Changing a nanobody against a BrnT family toxin

A histidine on a loop, just ahead of a helix carrying three glutamates, was the landmark of this site on a BrnT family toxin from the Terrabacteria group. The binder was a 117-residue nanobody. Structures and binding effects alike were computed, not measured, and may be mistaken.

Target sequence, possibly one domain of the protein: MEFDWDDANTEHIARHAVHPEEAEEAVTDPDRVGAPAYHAQNGERRQAITGQTEDGRLLTVILTRRDDLLRVITARDASESERRAYRR

Starting nanobody: QVQLQESGGGLVQPGGSLRLSCAASGFTSSIASMRWYRQAPGEEREFVAFIRLRSGSTNYADSVKGRFTISRDNGKNTLYLQMNSLKPEDTAVYFCVANRRGSPLSWGQGTQVTVSS

Backbone model:
């Protein structure tokens, strides 16, 4: 599984103190919980994933597929409801 | 609860060095990783450096790689950022951030670094 990182999305998730490595760990967590895919305003198909990093941080990551790569749109700490969903 | 207090900021000329410290207090035994972020006026917060405490693994922003070193004092709850070859674009408030397992991030109040001739 390969990710599409550039300065734009790397800097965007830095607003939430999320490093690209942490977002990748959360997305690849075997126990991750996904929400149904949806379409953004521009028609782009997006998926929300809640997963745990190696260090025990729970993140929600919004993804889209671009060619053979996954692009992180945003990543942030999971909400209380997302945490409950993960721990179920 | 974990409290973080940064220190070591100040005014320095281009090419100079500073060492930032971040003292952690309170419930520190569950801290799994620590990091530095910075923010210049009118800019968004920018990642600087990251360390995982168990493995010692580190990551750096490309803009500081080779100039900055993140480290931790063994047996003490202090995080450091050694900043060498400072440039005017390094001017910012620097924040220490801790990740405790199962908890939201804890942020310090920040320390100002100004690089100016």
């Amino acid at each position: 599984m390969e990710f599409d990182w550039d300065d734009a999305n790397t800097e965007h998730i830095a607003r939430h103190a999320v490093h690209p490595e942490e977002a990748e760990e959360a997305v690849t967590d075997p126990d991750r919980v996904g929400a149904p895919a949806y379409h953004a305003q521009n028609g782009e198909r997006r998926q929300a994933i809640t997963g745990q990093t190696e260090d025990g941080r729970l993140l929600t990551v919004i993804l889209t597929r671009r060619d053979d790569l996954l692009r992180v749109i945003t990543a942030r700490d999971a909400s209380e409801s997302e945490r409950r969903a993960y721990r179920r | 609860q974990v409290q973080l207090q940064e220190s070591g900021g100040g005014l320095v000329q281009p090419g100079g060095s500073l060492r930032l410290s971040c003292a952690a207090s309170g419930f520190t035994s569950s801290i799994a990783s620590m990091r530095w972020y910075r923010q210049a006026p009118g800019e968004e917060r920018e990642f600087v450096a990251f360390i995982r405490l168990r493995s010692g693994s580190t990551n750096y922003a490309d803009s500081v790689k080779g100039r900055f070193t993140i480290s931790r004092d063994n047996g003490k709850n202090t995080l450091y950022l050694q900043m060498n070859s400072l440039k005017p674009e390094d001017t910012a408030v620097y924040f220490c951030v801790a990740n405790r397992r199962g908890s939201p991030l804890s942020w310090g109040q920040g320390t100002q670094v100004t690089v100016s001739s």

Numbering runs sequentially along each chain, not by an antibody scheme. Every change was made in the binder, on the running best at the time.

Step 1. A32->N in CDR1 came with F50->I and R52->G in CDR2. A32 had rested against target D55, F50 against target H19 and E22, and R52 had formed salt bridges with target E25, E54 and D55. In silico, affinity declined sharply relative to the running best. No reliable binding arrangement emerged. Removing a positive charge from an acidic patch was a plausible cause, though the changes could not be separated.

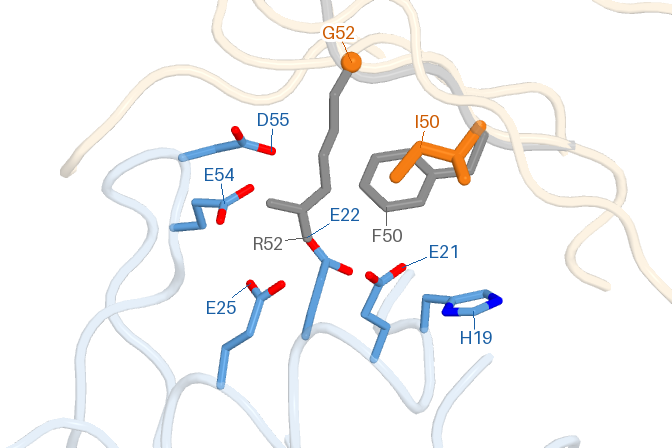
R52->G and F50->I laid onto the earlier pose near target H19, E22, E25, E54 and D55, with old side chains gray, new ones orange and target residues blue. These views use one predicted model apiece and draw its polar contacts as dashes; the text goes by what most predictions agree on, which may be fewer bonds.

Step 2. R35->W in CDR1 was combined with F50->R and R52->H. R35 had paired with target E22 and hydrogen-bonded to the target's A17 backbone, while F50 and R52 sat as before. The variant was predicted to be strongly affinity-lowering. It could not be placed with confidence, perhaps because an arginine at 50 could not replace the two removed.

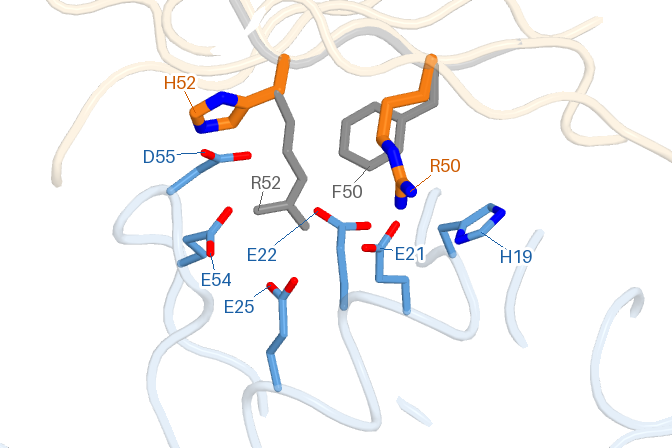
F50->R and R52->H laid onto the earlier pose near target H19, E21, E22, E25, E54 and D55.

Step 3. R54->K changed a CDR2 residue with no consistent target contact. It made predicted binding essentially no different, and was not kept. The lysine also stayed clear of the target, which probably explained the indifference, although binder F50 lost contact with target E22.

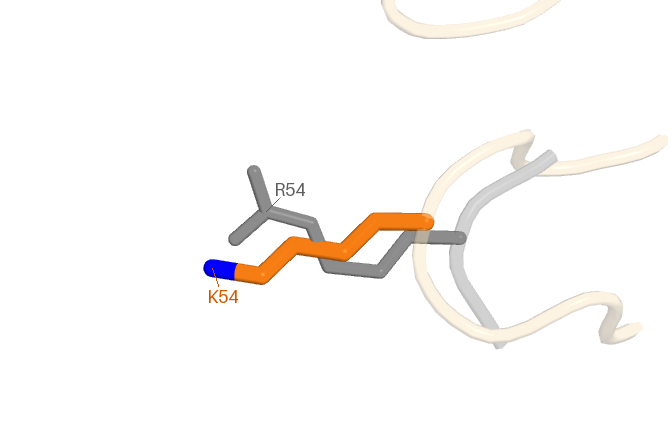
R54->K, with no target residue close enough to draw.

Step 4. N99->Q lengthened a CDR3 side chain that lay against target R57. The computed strength of binding grew, and this became the running best. Q99 kept that contact and added a hydrogen bond to the target's D55 backbone, the likely source of the gain.

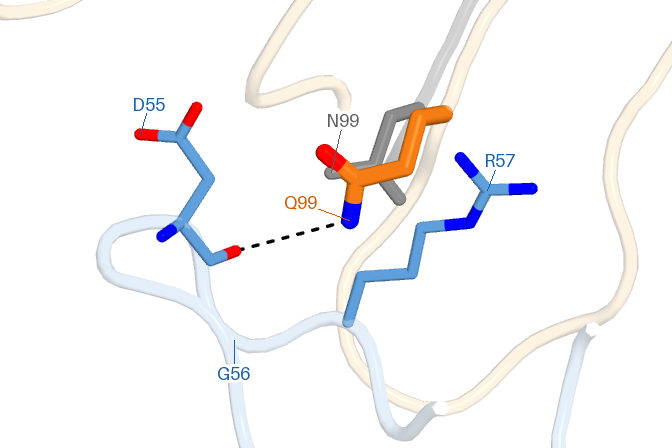
N99->Q beside target D55, G56 and R57.

Step 5. R52->H was tried alone, replacing an arginine that now bridged to target E21, E25, E54 and D55. In the model, the target was engaged far worse than by the running best. No dependable pose was found. Histidine is shorter and mostly uncharged, so it presumably could not serve this cluster of carboxylates.

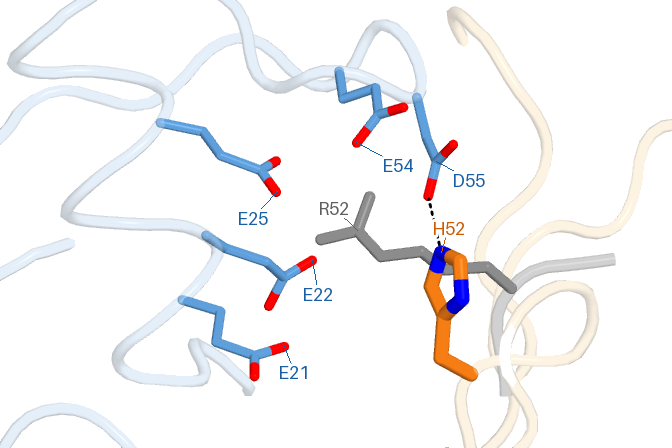
R52->H among target E21, E22, E25, E54 and D55.

Step 6. R52->Y put an aromatic ring in place of the same salt-bridging arginine. Predicted binding fell steeply, again with no trustworthy placement. Tyrosine offered size and a hydrogen-bonding group but no charge, suggesting that charge was what mattered here.

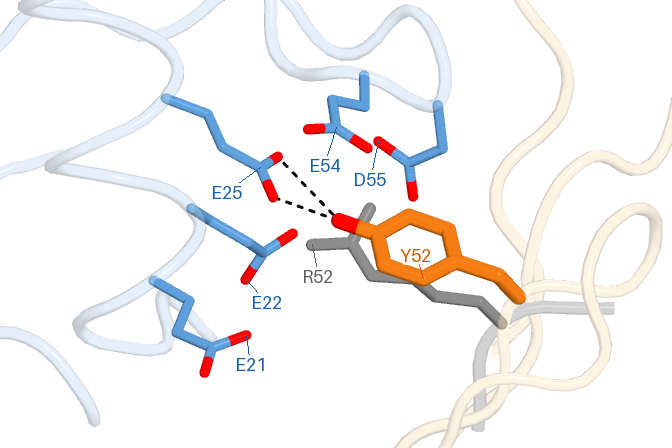
R52->Y among target E21, E22, E25, E54 and D55.

Step 7. S33->G in CDR1, R54->K and R101->L in CDR3 came together. S33 had grazed target D55, R101 had leaned on it, and R54 had no lasting contact. In silico, affinity dropped far below the running best, and the pose became uncertain. Since R54->K had been neutral alone, suspicion fell on the glycine loosening CDR1, the leucine meeting a polar surface, or both.

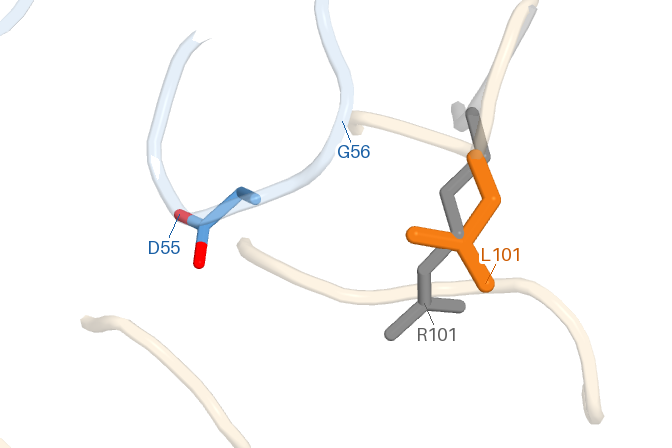
R101->L beside target D55 and G56.

Step 8. R101->P replaced that same arginine lying against target D55. The variant was predicted to be affinity-enhancing and was carried forward. P101 sat against target G56 instead. Glycine leaves room for a compact ring to approach, and proline may also have steadied CDR3. A positive charge was apparently unnecessary here.

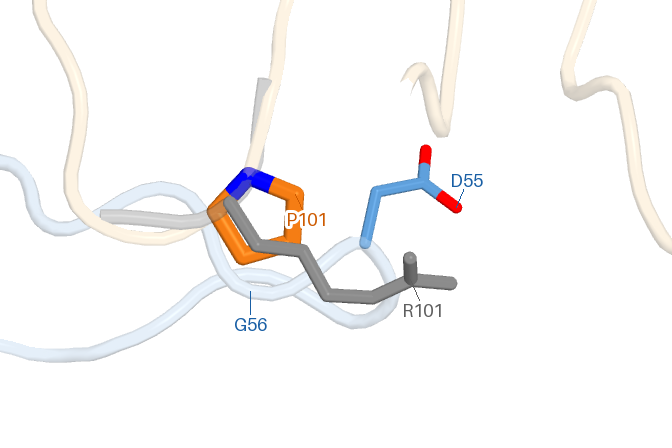
R101->P beside target D55 and G56.

Step 9. N59->R in CDR2 came with Q99->W and L105->D in CDR3. N59 had touched target H19 and hydrogen-bonded to target E21. Q99 had bonded to the target's D55 backbone and, like L105, lay against target R57. The changes made modelled binding much weaker, leaving no credible pose. A bulky tryptophan or the loss of leucine's nonpolar surface could have been responsible, but nothing isolated either.

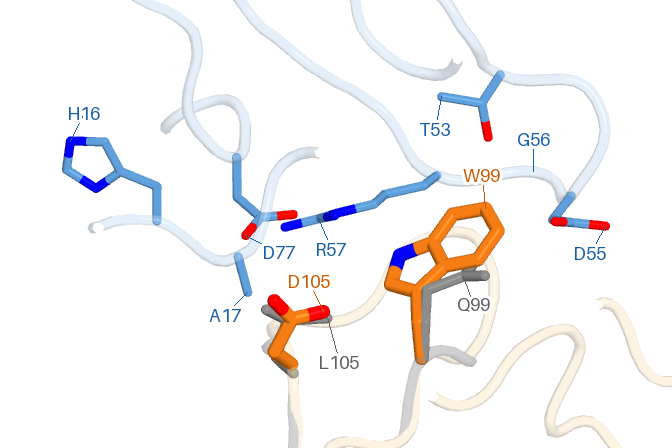
Q99->W and L105->D laid onto the earlier pose near target D55, G56, R57 and D77.

Step 10. A32->P changed the small CDR1 residue resting on target D55. The predicted strength of binding shrank. P32 still touched D55, but binder P101 lost its contact with target G56, so the cost may have been a disturbance of CDR3.

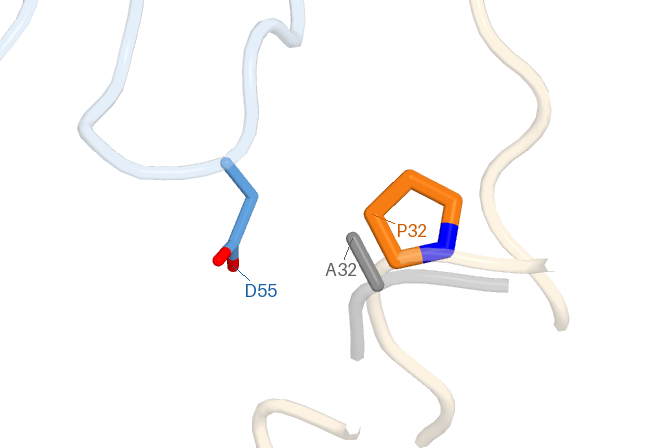
A32->P beside target D55.

Step 11. R35->Y replaced the arginine that held target E22 and the A17 backbone while sitting close to the like charge of target R57. The target was predicted to be engaged far worse than by the running best. Y35 hydrogen-bonded to target E22 and R57, and binder N59 gained a bond to target H19, but binder Q99 lost its backbone bond. Neutral hydrogen bonds seemed a poor substitute for arginine's salt bridge and backbone grip, even with the repulsion gone.

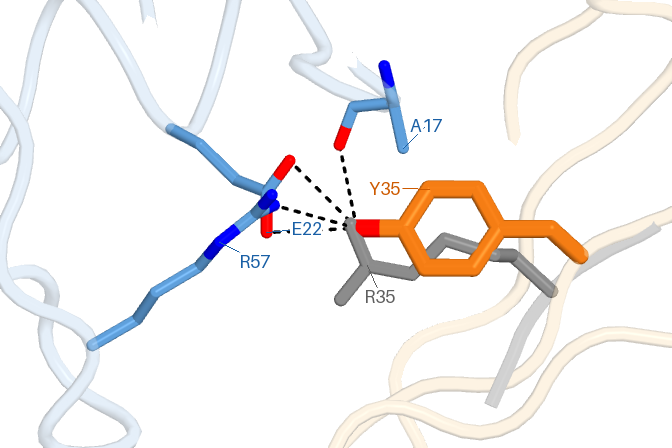
R35->Y beside target A17, E22 and R57.

Step 12. S33->D added a negative charge where serine had only brushed target D55. Computed binding fell. D33 formed a salt bridge with target R57 but also sat near target E22, and the pose shifted. Binder F47 picked up contacts with target A14 and A17, while binder R35 lost its E22 salt bridge and A17 backbone bond. The new ion pair probably cost a more useful one.

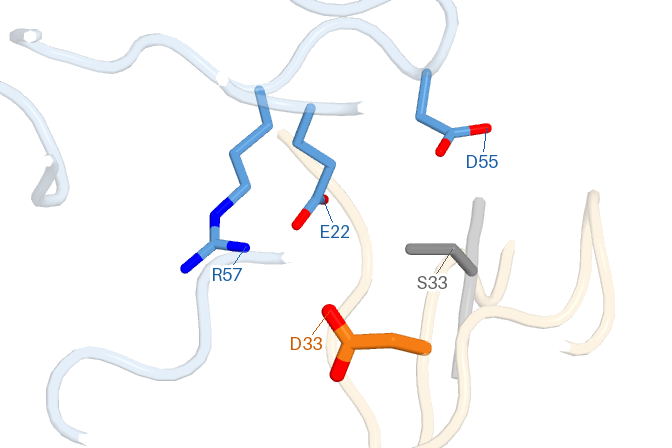
S33->D beside target E22, D55 and R57.

Step 13. S55->K and N59->Y in CDR2 came with S103->E in CDR3. Neither serine had a stable contact, while N59 touched target H19 and bonded to target E21. In silico, affinity improved over the running best, and all three were kept. K55 formed a salt bridge with target E54, Y59 lay against target H19 and E21, and E103 just reached target R83. Binder R52 lost its bridge to target E21. Extra positive charge and a ring beside the histidine both made chemical sense, but neither could be credited alone.

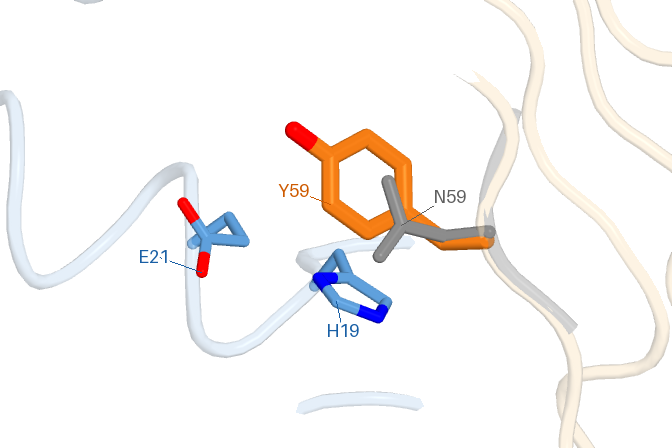
N59->Y beside target H19 and E21.

Step 14. A32->P, R54->K and Q99->N were combined. A32 had touched target D55, R54 had no regular partner, and Q99 held the target's D55 backbone and touched R57. The variant was predicted to be affinity-enhancing and became the running best. P32 stayed on target D55, K54 skimmed it, and N99 kept the backbone bond, so that bond did not require glutamine. Binder R52 traded target E54 for E21, binder K55 also reached E21, and framework Y37 bonded to the target's A14 backbone, while framework F47 left target H19. A32->P had hurt alone, so the gain probably depended on the combination or on the changes from step 13.

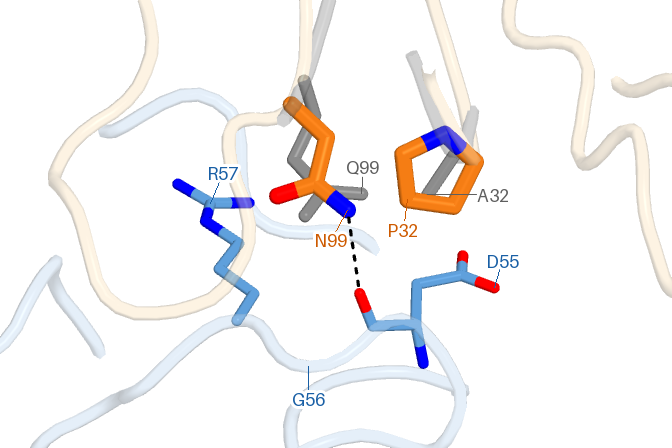
Q99->N and A32->P near target D55, G56 and R57.

Step 15. R52->E, Y59->F and P101->T came together. R52 had bridged to target E21, E25 and D55, Y59 had touched target H19 and hydrogen-bonded to E21, and P101 had sat on target G56. The changes made predicted binding much weaker, with no convincing pose. Putting a carboxylate among carboxylates was the likeliest cause, consistent with the other replacements at 52, though the other changes may have contributed.

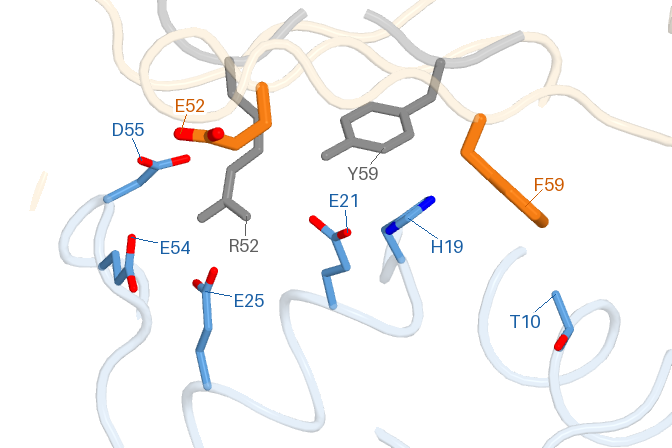
R52->E and Y59->F near target H19, E21, E25, E54 and D55.

Step 16. P32->Y enlarged the residue against target D55. The modelled strength of binding shrank greatly. Y32 still touched D55 and binder F47 regained target H19, but binder R52 and K55 both lost target E21, and binder Y37 lost its backbone bond. The large ring may have nudged the nanobody out of its seat.

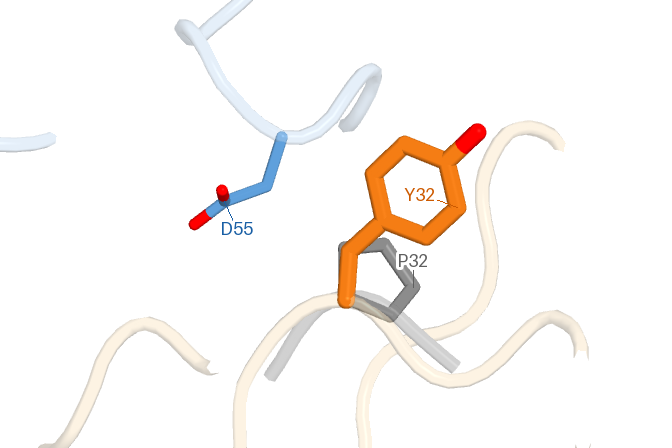
P32->Y beside target D55.

The best design overall came from step 14. It carried A32->P, R54->K, S55->K, N59->Y, R101->P and S103->E, and was predicted to bind far better than the start, with a confidently modelled interface.

Final nanobody: QVQLQESGGGLVQPGGSLRLSCAASGFTSSIPSMRWYRQAPGEEREFVAFIRLKKGSTYYADSVKGRFTISRDNGKNTLYLQMNSLKPEDTAVYFCVANRPGEPLSWGQGTQVTVSS

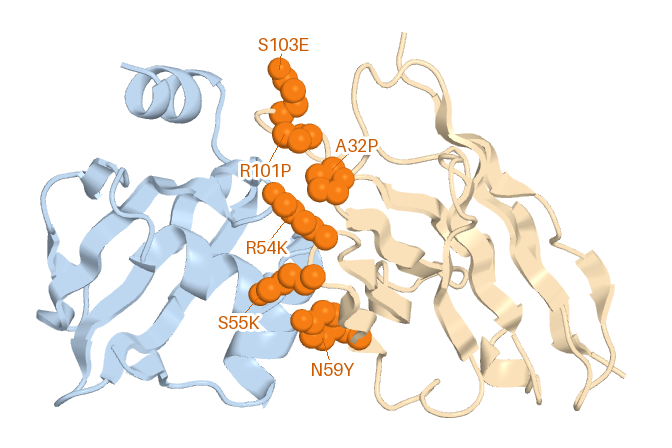
The final complex, with the target pale blue, the binder pale orange and side chains differing from the start as orange spheres.

Above all, the predictions favored positive charge facing the target's acidic patch: binder R52 toward E21, E25 and D55, and binder R35 toward E22 and the A17 backbone. Binder K55 joined them against target E21, E25 and E54, and aromatic rings at binder 50 and 59 covered target H19, though these were never tested singly. Along the target's D55 to R57 stretch, the models favored a small residue at binder 32, an amide at 99 bonding to the backbone, and proline at 101, with L105 retained against target R57. What they disfavored was replacing R35 or R52, adding bulk at 32, or putting an acid at 33 near target E22.